Researcher: The target is the UPF0212 protein FQU85_11945 from Halobacteria.

Target sequence: MDRRVVLEAAVPVYDVDTADEAVRIAIAKTGDSLNPDLNYVDIGPATRECPNCGEPENAAFVAADEGLVALELELTVYNVERDEHAARIARSELGRHLADVPLAVLDVADA

Starting nanobody, numbered sequentially along the chain: DVQLVESGGGLVNPGGSLRLSCAASGRTFSSSSMGWFRQAPGKEREFVVAIMSNGRTADAVSLEGRFTISRDNAKNTVYLQINSLRPEDTAVYYCASLEDDGILSLVTAEEYQYWGQGTLVTVSS

Here is the predicted structure of the unmutated complex.
């Protein structure tokens, strides 16, 4: 069975002044790290709401010309029987390409 | 209004394993994210692993899956299993809690509201 796995990644970026710049650079950097082997991974900024107020949360922290960007990564893992296997495979594949990037699996669903 | 106490640190040989515990007291544990950070001498505190209130985890890829977090809400306790210990894992390990499950907050020490006093792990060379 094929599984759609969604992960969140905290991607560091450098020499950035604004959150928008940080997000663009993080997406480009992540795409460069995944290509060509994982060119099927969908990359975008994370979208979250503050649980206390309901306002959209920032996708990036920026300070002192450095940034940390929350990206959402989505991919399909093929021919797996269990959600935890799909999550482990996705995390392992992304981790081999995204050194020093913390990852969290957010969701696993039928593809 | 949350107190965190780490335990289980000690001296271990390279390649060994160690299990750290973090007991929480005070207010509600089950709605919090819990994180482990470590600080080696002369270095900044660094993110190791976190467990969200829903049981999902975030971890640092550079630790190669050697660090596993779990929680027992009935005991208000978080555990950190450290396998294949290396000398560079020598550090004071801190437990911390946070009312947010977002990855930027989970990996950022300054976002955590409550901290334990730490437990020392020493890996001999």
């Amino acid at each position: 069975m094929d599984r759609r796995v969604v992960l969140e990644a905290a991607v560091p970026v450098y020499d950035v002044d604004t959150a928008d710049e940080a997000v663009r650079i993080a997406i480009a950097k992540t795409g460069d790290s995944l290509n060509p082997d994982l060119n099927y991974v969908d990359i975008g900024p994370a979208t979250r709401e503050c649980p206390n107020c309901g306002e959209p949360e920032n996708a990036a922290f920026v300070a002192a010309d450095e940034g940390l960007v929350a990206l959402e990564l989505e991919l399909t893992v093929y021919n797996v029987e269990r959600d935890e296997h799909a999550a482990r495979i996705a995390r392992s594949e992304l981790g081999r390409h995204l050194a020093d990037v913390p990852l969290a699996v957010l969701d696993v669903a039928d593809a | 209004d949350v107190q965190l106490v780490e335990s289980g640190g000690g001296l271990v040989n390279p390649g060994g394993s160690l299990r750290l515990s973090c007991a929480a007291s005070g207010r509600t544990f089950s709605s919090s994210s819990m994180g482990w950070f470590r600080q080696a001498p002369g270095k900044e505190r660094e993110f190791v692993v976190a467990i969200m209130s829903n049981g999902r985890t975030a971890d640092a890829v550079s630790l190669e899956g050697r660090f596993t977090i779990s929680r027992d809400n009935a005991k208000n306790t978080v555990y950190l299993q450290i396998n294949s210990l290396r000398p560079e894992d020598t550090a004071v390990y801190y437990c911390a809690s946070l009312e947010d499950d977002g990855i930027l907050s989970l990996v950022t020490a300054e976002e955590y509201q409550y901290w334990g006093q730490g437990t020392l792990v020493t890996v001999s060379s």

Modeller: All structures and effects here come from computation, not experiment.

Researcher: Does the nanobody mutant D59A/D100S enhance binding?

Modeller: No, it is predicted to reduce binding sharply, so the starting design remains the baseline. The binder's D59, in CDR2, and D100, in CDR3, form salt bridges with target R91 and R48 respectively. Both charges go, and no reliable pose emerges. Either loss could be responsible.

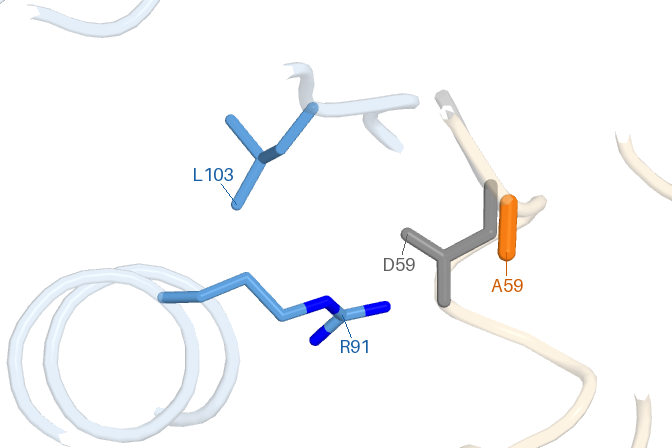
D59A overlaid on the baseline pose near target R91 and L103, with the old side chain gray, the new orange and the target blue. Dashes in these pictures mark polar contacts in a single prediction; the text follows the consensus of the predictions, so the two can differ.

Researcher: Does D100A/L104R weaken or strengthen binding?

Modeller: It weakens predicted binding greatly and is dropped. The binder's L104, in CDR3, sits in a hydrophobic patch of target A10, A60, F61, L68, V69 and A70. Arginine probably suits that patch poorly, but the bridge to target R48 is also removed, and there is no dependable pose.

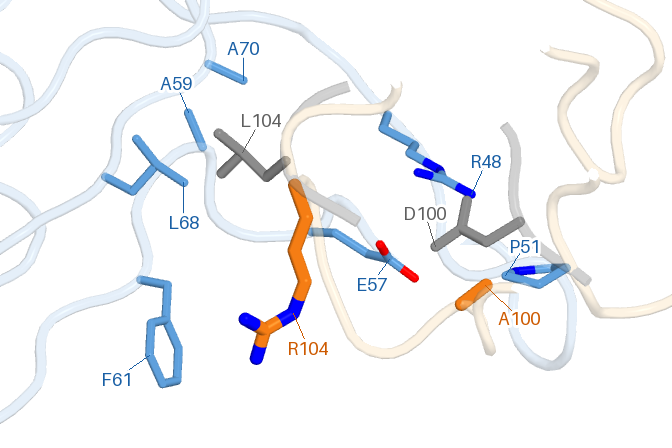
L104R and D100A with target R48, F61, L68 and A70.

Researcher: What is the expected effect of G102D?

Modeller: It is expected to diminish binding, so glycine stays. This CDR3 glycine only grazes target E8 and R48. Aspartate forms a salt bridge with R48, but the binder's D100 loses its own, and its I103 loses a backbone hydrogen bond to target E8 and contact with target L103. The new bridge seems to cost more than it brings.

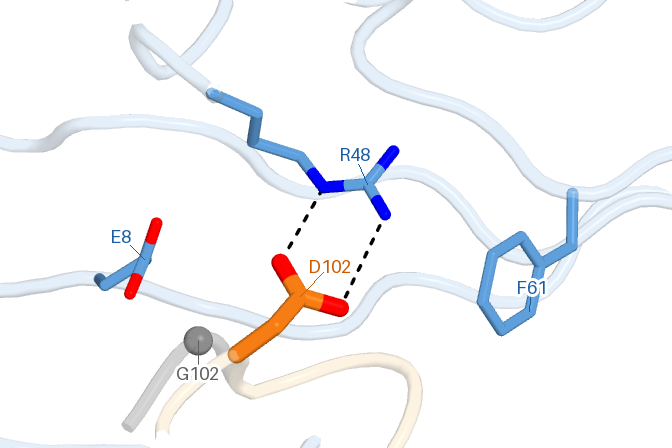
G102D with target E8, R48 and F61.

Researcher: Does R56I/S105A make the binder stick better?

Modeller: Yes, predicted binding improves, and this becomes the baseline. In CDR2, isoleucine gives up arginine's hydrogen bond to the backbone of target L106 but still rests against that leucine, a natural nonpolar partner. Binder position 105 still just brushes target F61. The binder's S62 gains a hydrogen bond to target D100, while its A58 loses packing with target A104. Neither mutation can be credited alone.

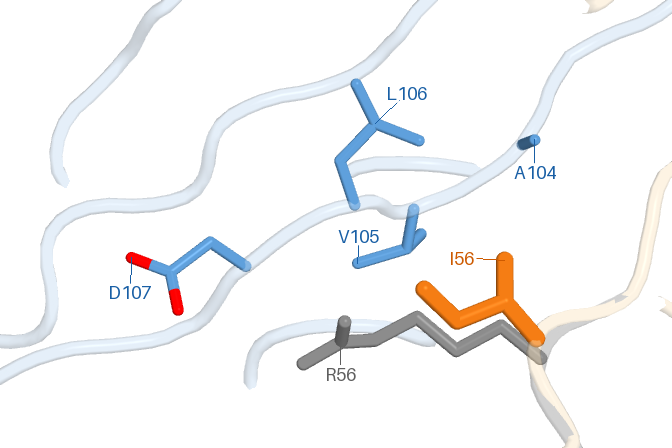
R56I with target A104, V105, L106 and D107.

Researcher: True or false: I56M/D59V/T108I/E111L would cost the binder some binding.

Modeller: True, a large loss is predicted, and the baseline stands. Methionine shifts from target L106 to V105. Valine keeps the backbone hydrogen bond with target L103 but can only lean on R91, without a salt bridge. The binder's I108 gains packing with target F61 and L68, while L111 nearly leaves F61. With gains and losses mixed, the contacts identify no single cause.

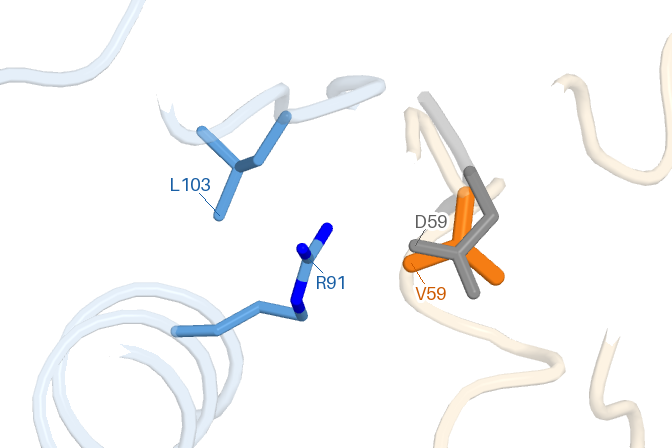
D59V with target R91 and L103.

Researcher: Does D101G/L104V/A105G/E111D enhance binding?

Modeller: No, modelled binding falls steeply, so none is kept. The pose shifts, and binder positions 101, 105 and 111 have no lasting target contact. Valine reaches target L68, V69 and A70, but misses A10, A60 and F61. It may underfill the patch, and two new glycines may loosen CDR3.

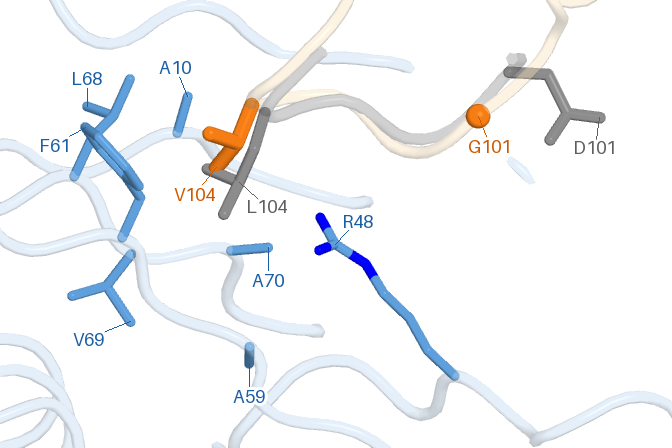
L104V and D101G with target A10, R48, F61, L68, V69 and A70.

Researcher: Does S33A/D101P weaken or strengthen binding?

Modeller: It weakens it considerably in the prediction and is discarded. Binder position 33, in CDR1, makes no consistent target contact either way. Position 101 goes from grazing target R48 to hydrogen bonding with it through the backbone. These contacts don't explain the loss.

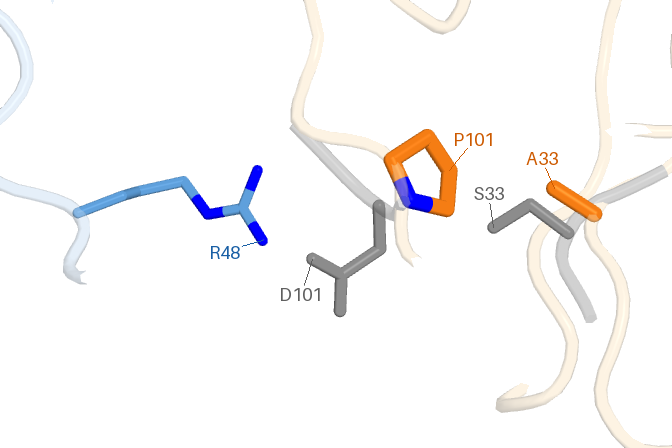
D101P and S33A with target R48.

Researcher: What should I expect from D59I/D100S/G102Y/L104W?

Modeller: Much weaker predicted binding, leaving the baseline unchanged. The salt bridges to target R91 and R48 both lose their aspartates, and two bulky rings enter CDR3. Tryptophan may overfill leucine's site, but without a credible pose that is conjecture.

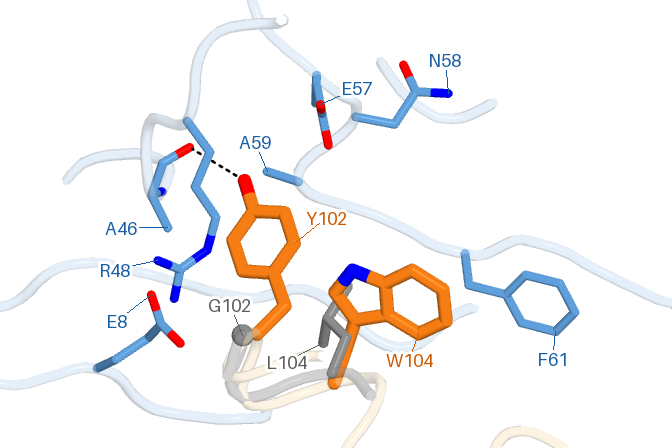
L104W and G102Y with target E8, A46, R48 and F61.

Researcher: Does D59L make the binder stick better?

Modeller: Yes, computed binding improves, giving a new baseline. The salt bridge to target R91 gives way to a hydrogen bond from the binder's backbone, and the backbone pairing with target L103 survives. The binder's S62 and V107 also gain packing with target A99 and A10 respectively. Evidently this position needs no negative charge.

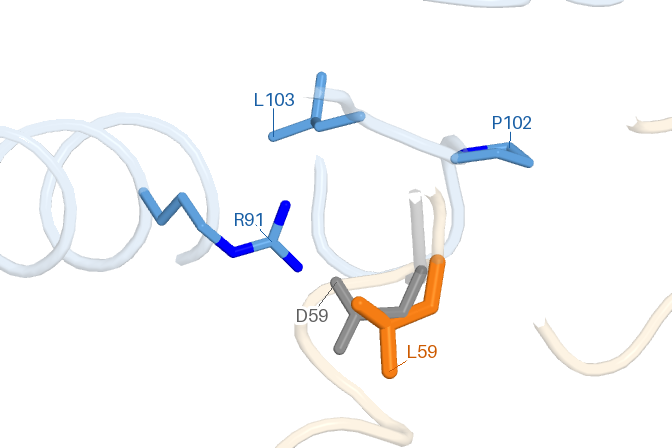
D59L with target R91, P102 and L103.

Researcher: True or false: L104N would cost some binding.

Modeller: True, the predicted loss is large, so leucine stays. In this baseline it contacts target A59, A60, F61, L68, V69 and A70, whereas asparagine yields no reliable pose. The two are similar in shape, which suggests that this patch needs a nonpolar side chain.

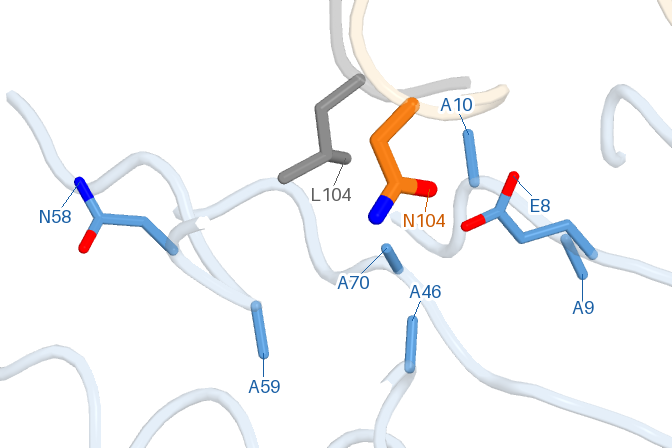
L104N overlaid on the baseline pose near target A10, A59 and A70.

Researcher: Does T57I/A58V/G102F/L104I enhance binding?

Modeller: Yes, it is predicted to, and all four join the baseline. Where glycine hardly touched, phenylalanine lies against target E8, A46, R48, A59 and A70. Isoleucine at 104 keeps the hydrophobic patch covered, while binder positions 57 and 58 still only skim the target strand around A104. The binder's V107 gains target L68, and its D100 is no longer near the like-charged target E57. The ring's added packing is a plausible contributor, though no mutant isolates it.

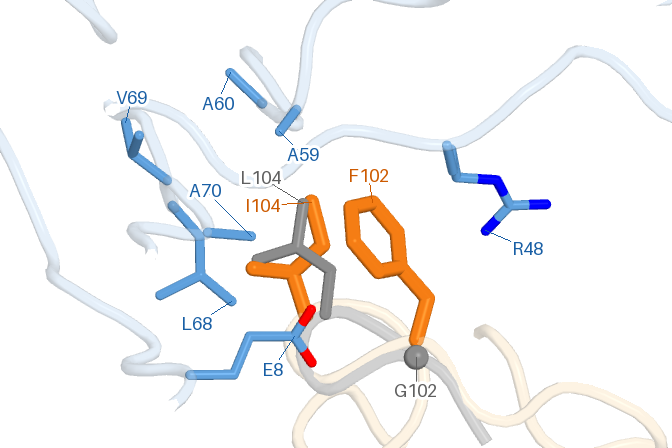
L104I and G102F with target E8, R48, A59, L68, V69 and A70.

Researcher: Does I103E/A105G weaken or strengthen binding?

Modeller: It weakens modelled binding severely and is set aside. The binder's I103 nestles against target E8, A9, A10, A70 and L103, while its A105 just brushes target F61. Glutamate would bring a negative charge beside E8 and into mostly nonpolar surroundings. That is a likely problem, but glycine may contribute, and no trustworthy pose is found.

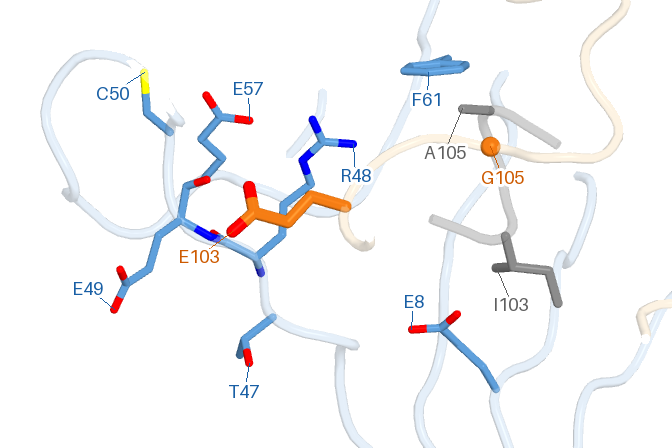
I103E and A105G overlaid on the baseline pose near target E8, R48 and F61.

Researcher: What is the expected effect of L59R?

Modeller: It is expected to diminish binding greatly, so leucine remains. The baseline's hydrogen bonds to target R91 and L103 cannot be followed, because the pose becomes uncertain. A long, positive side chain next to R91 probably brings repulsion or crowding.

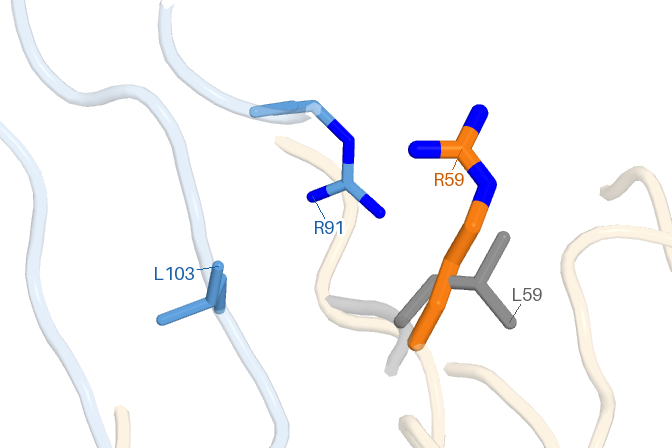
L59R overlaid on the baseline pose near target R91 and L103.

Researcher: Does I103P make the binder stick better?

Modeller: No, predicted binding is far worse, with no convincing pose, and isoleucine stays. Besides packing, this residue hydrogen bonds to target E8 through its backbone. Proline lacks a backbone NH and restricts the loop's shape, so it may disrupt both roles.

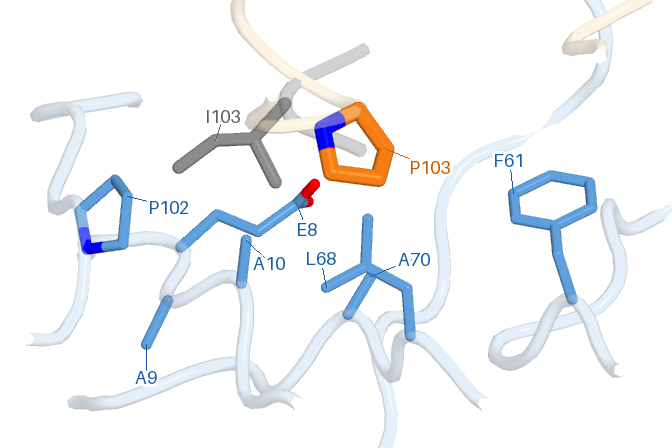
I103P with target E8, A9, A10 and A70.

Researcher: True or false: L59N would cost some binding.

Modeller: False; predicted binding is about the same, and the baseline keeps leucine. Asparagine hydrogen bonds to target R91 and preserves the backbone pairing with target L103, although the binder's V107 loses target L68. Aspartate, leucine and asparagine all branch at the gamma carbon, so shape may matter more here than hydrophobicity.

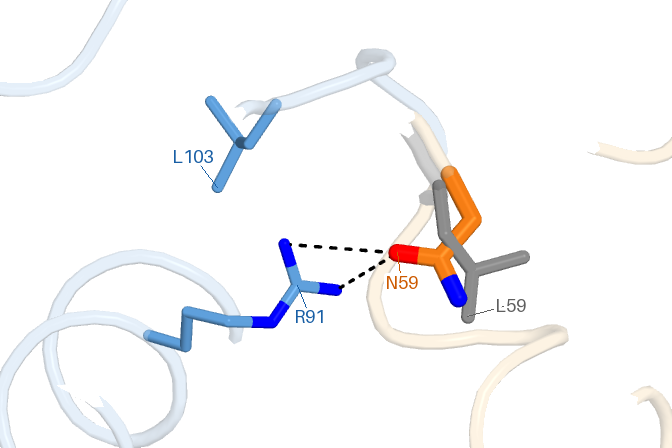
L59N with target R91 and L103.

Researcher: Does I57L/F102Y/I103Y/T108I enhance binding?

Modeller: No, a large drop is predicted, and the baseline holds. Binder positions 57 and 108 have only slight contact, whereas F102 and I103 fit against target E8 and A70. Tyrosines could crowd that area or bury their hydroxyls, but no dependable pose shows whether they do.

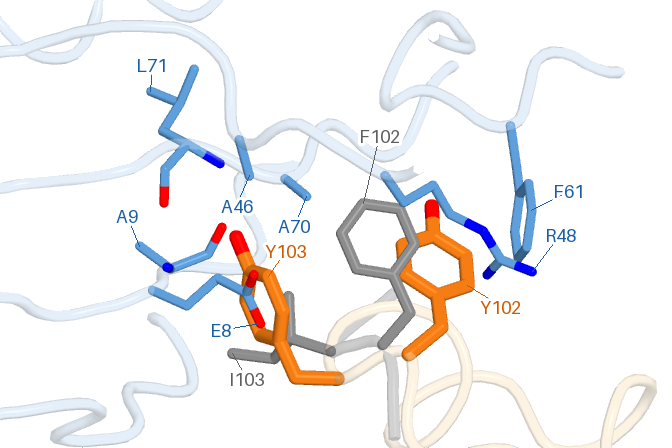
I103Y and F102Y overlaid on the baseline pose near target E8, A46, R48 and A70.

Researcher: Does V58K/L59I weaken or strengthen binding?

Modeller: It greatly weakens predicted binding, with no reliable pose, so neither is kept. Lysine puts a charge where valine skims the nonpolar target P102, L103 and A104. Isoleucine branches closer to the backbone than leucine and might disturb the pairing with target L103. Either could account for the loss.

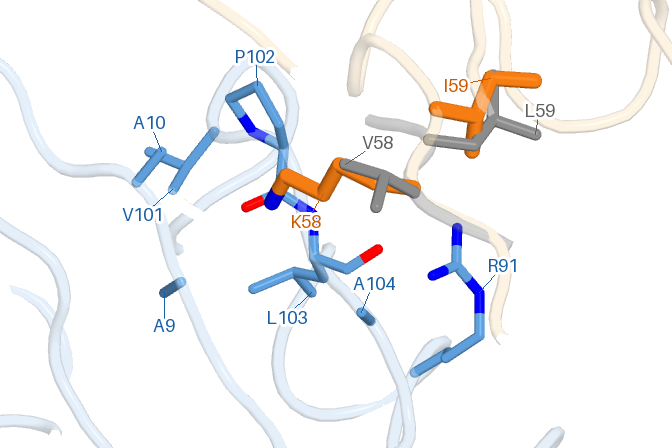
L59I and V58K overlaid on the baseline pose near target R91, P102, L103 and A104.

Researcher: Which design is best overall?

Modeller: The one carrying R56I/T57I/A58V/D59L/G102F/L104I/S105A. It is predicted to bind far better than the start, with a confidently modelled interface.

Final sequence: DVQLVESGGGLVNPGGSLRLSCAASGRTFSSSSMGWFRQAPGKEREFVVAIMSNGIIVLAVSLEGRFTISRDNAKNTVYLQINSLRPEDTAVYYCASLEDDFIIALVTAEEYQYWGQGTLVTVSS

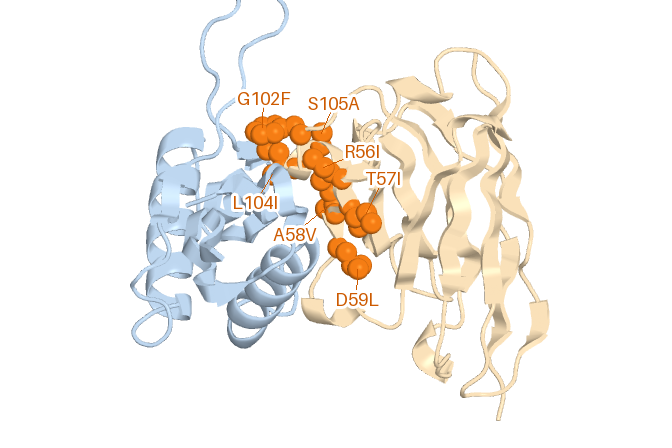
The final complex, with the target pale blue, the binder pale orange and the changed side chains as orange spheres.

Researcher: What does this target want from a binder?

Modeller: The predictions favor a nonpolar CDR3 core: phenylalanine at 102 against target A46 and R48, isoleucine at 103 with its backbone bonded to target E8, and leucine or isoleucine at 104 on the patch around target F61 and L68. Beside it, the best design keeps the binder's D100 bridged to target R48, though that residue is never changed alone.

In CDR2, they favor leucine or asparagine at 59, pairing backbones with target L103, and accommodate isoleucine at 56 against target L106. The framework adds F47 on target P102, V61 and S62 along target A99, and E64 bridged to target R91.

The clearest things to avoid in the binder are arginine at 59, aspartate at 102, proline at 103 and asparagine at 104, each predicted to weaken binding on its own. Charged or bulky replacements at 103 and 104 also look unfavorable, though that evidence comes only from combined mutations.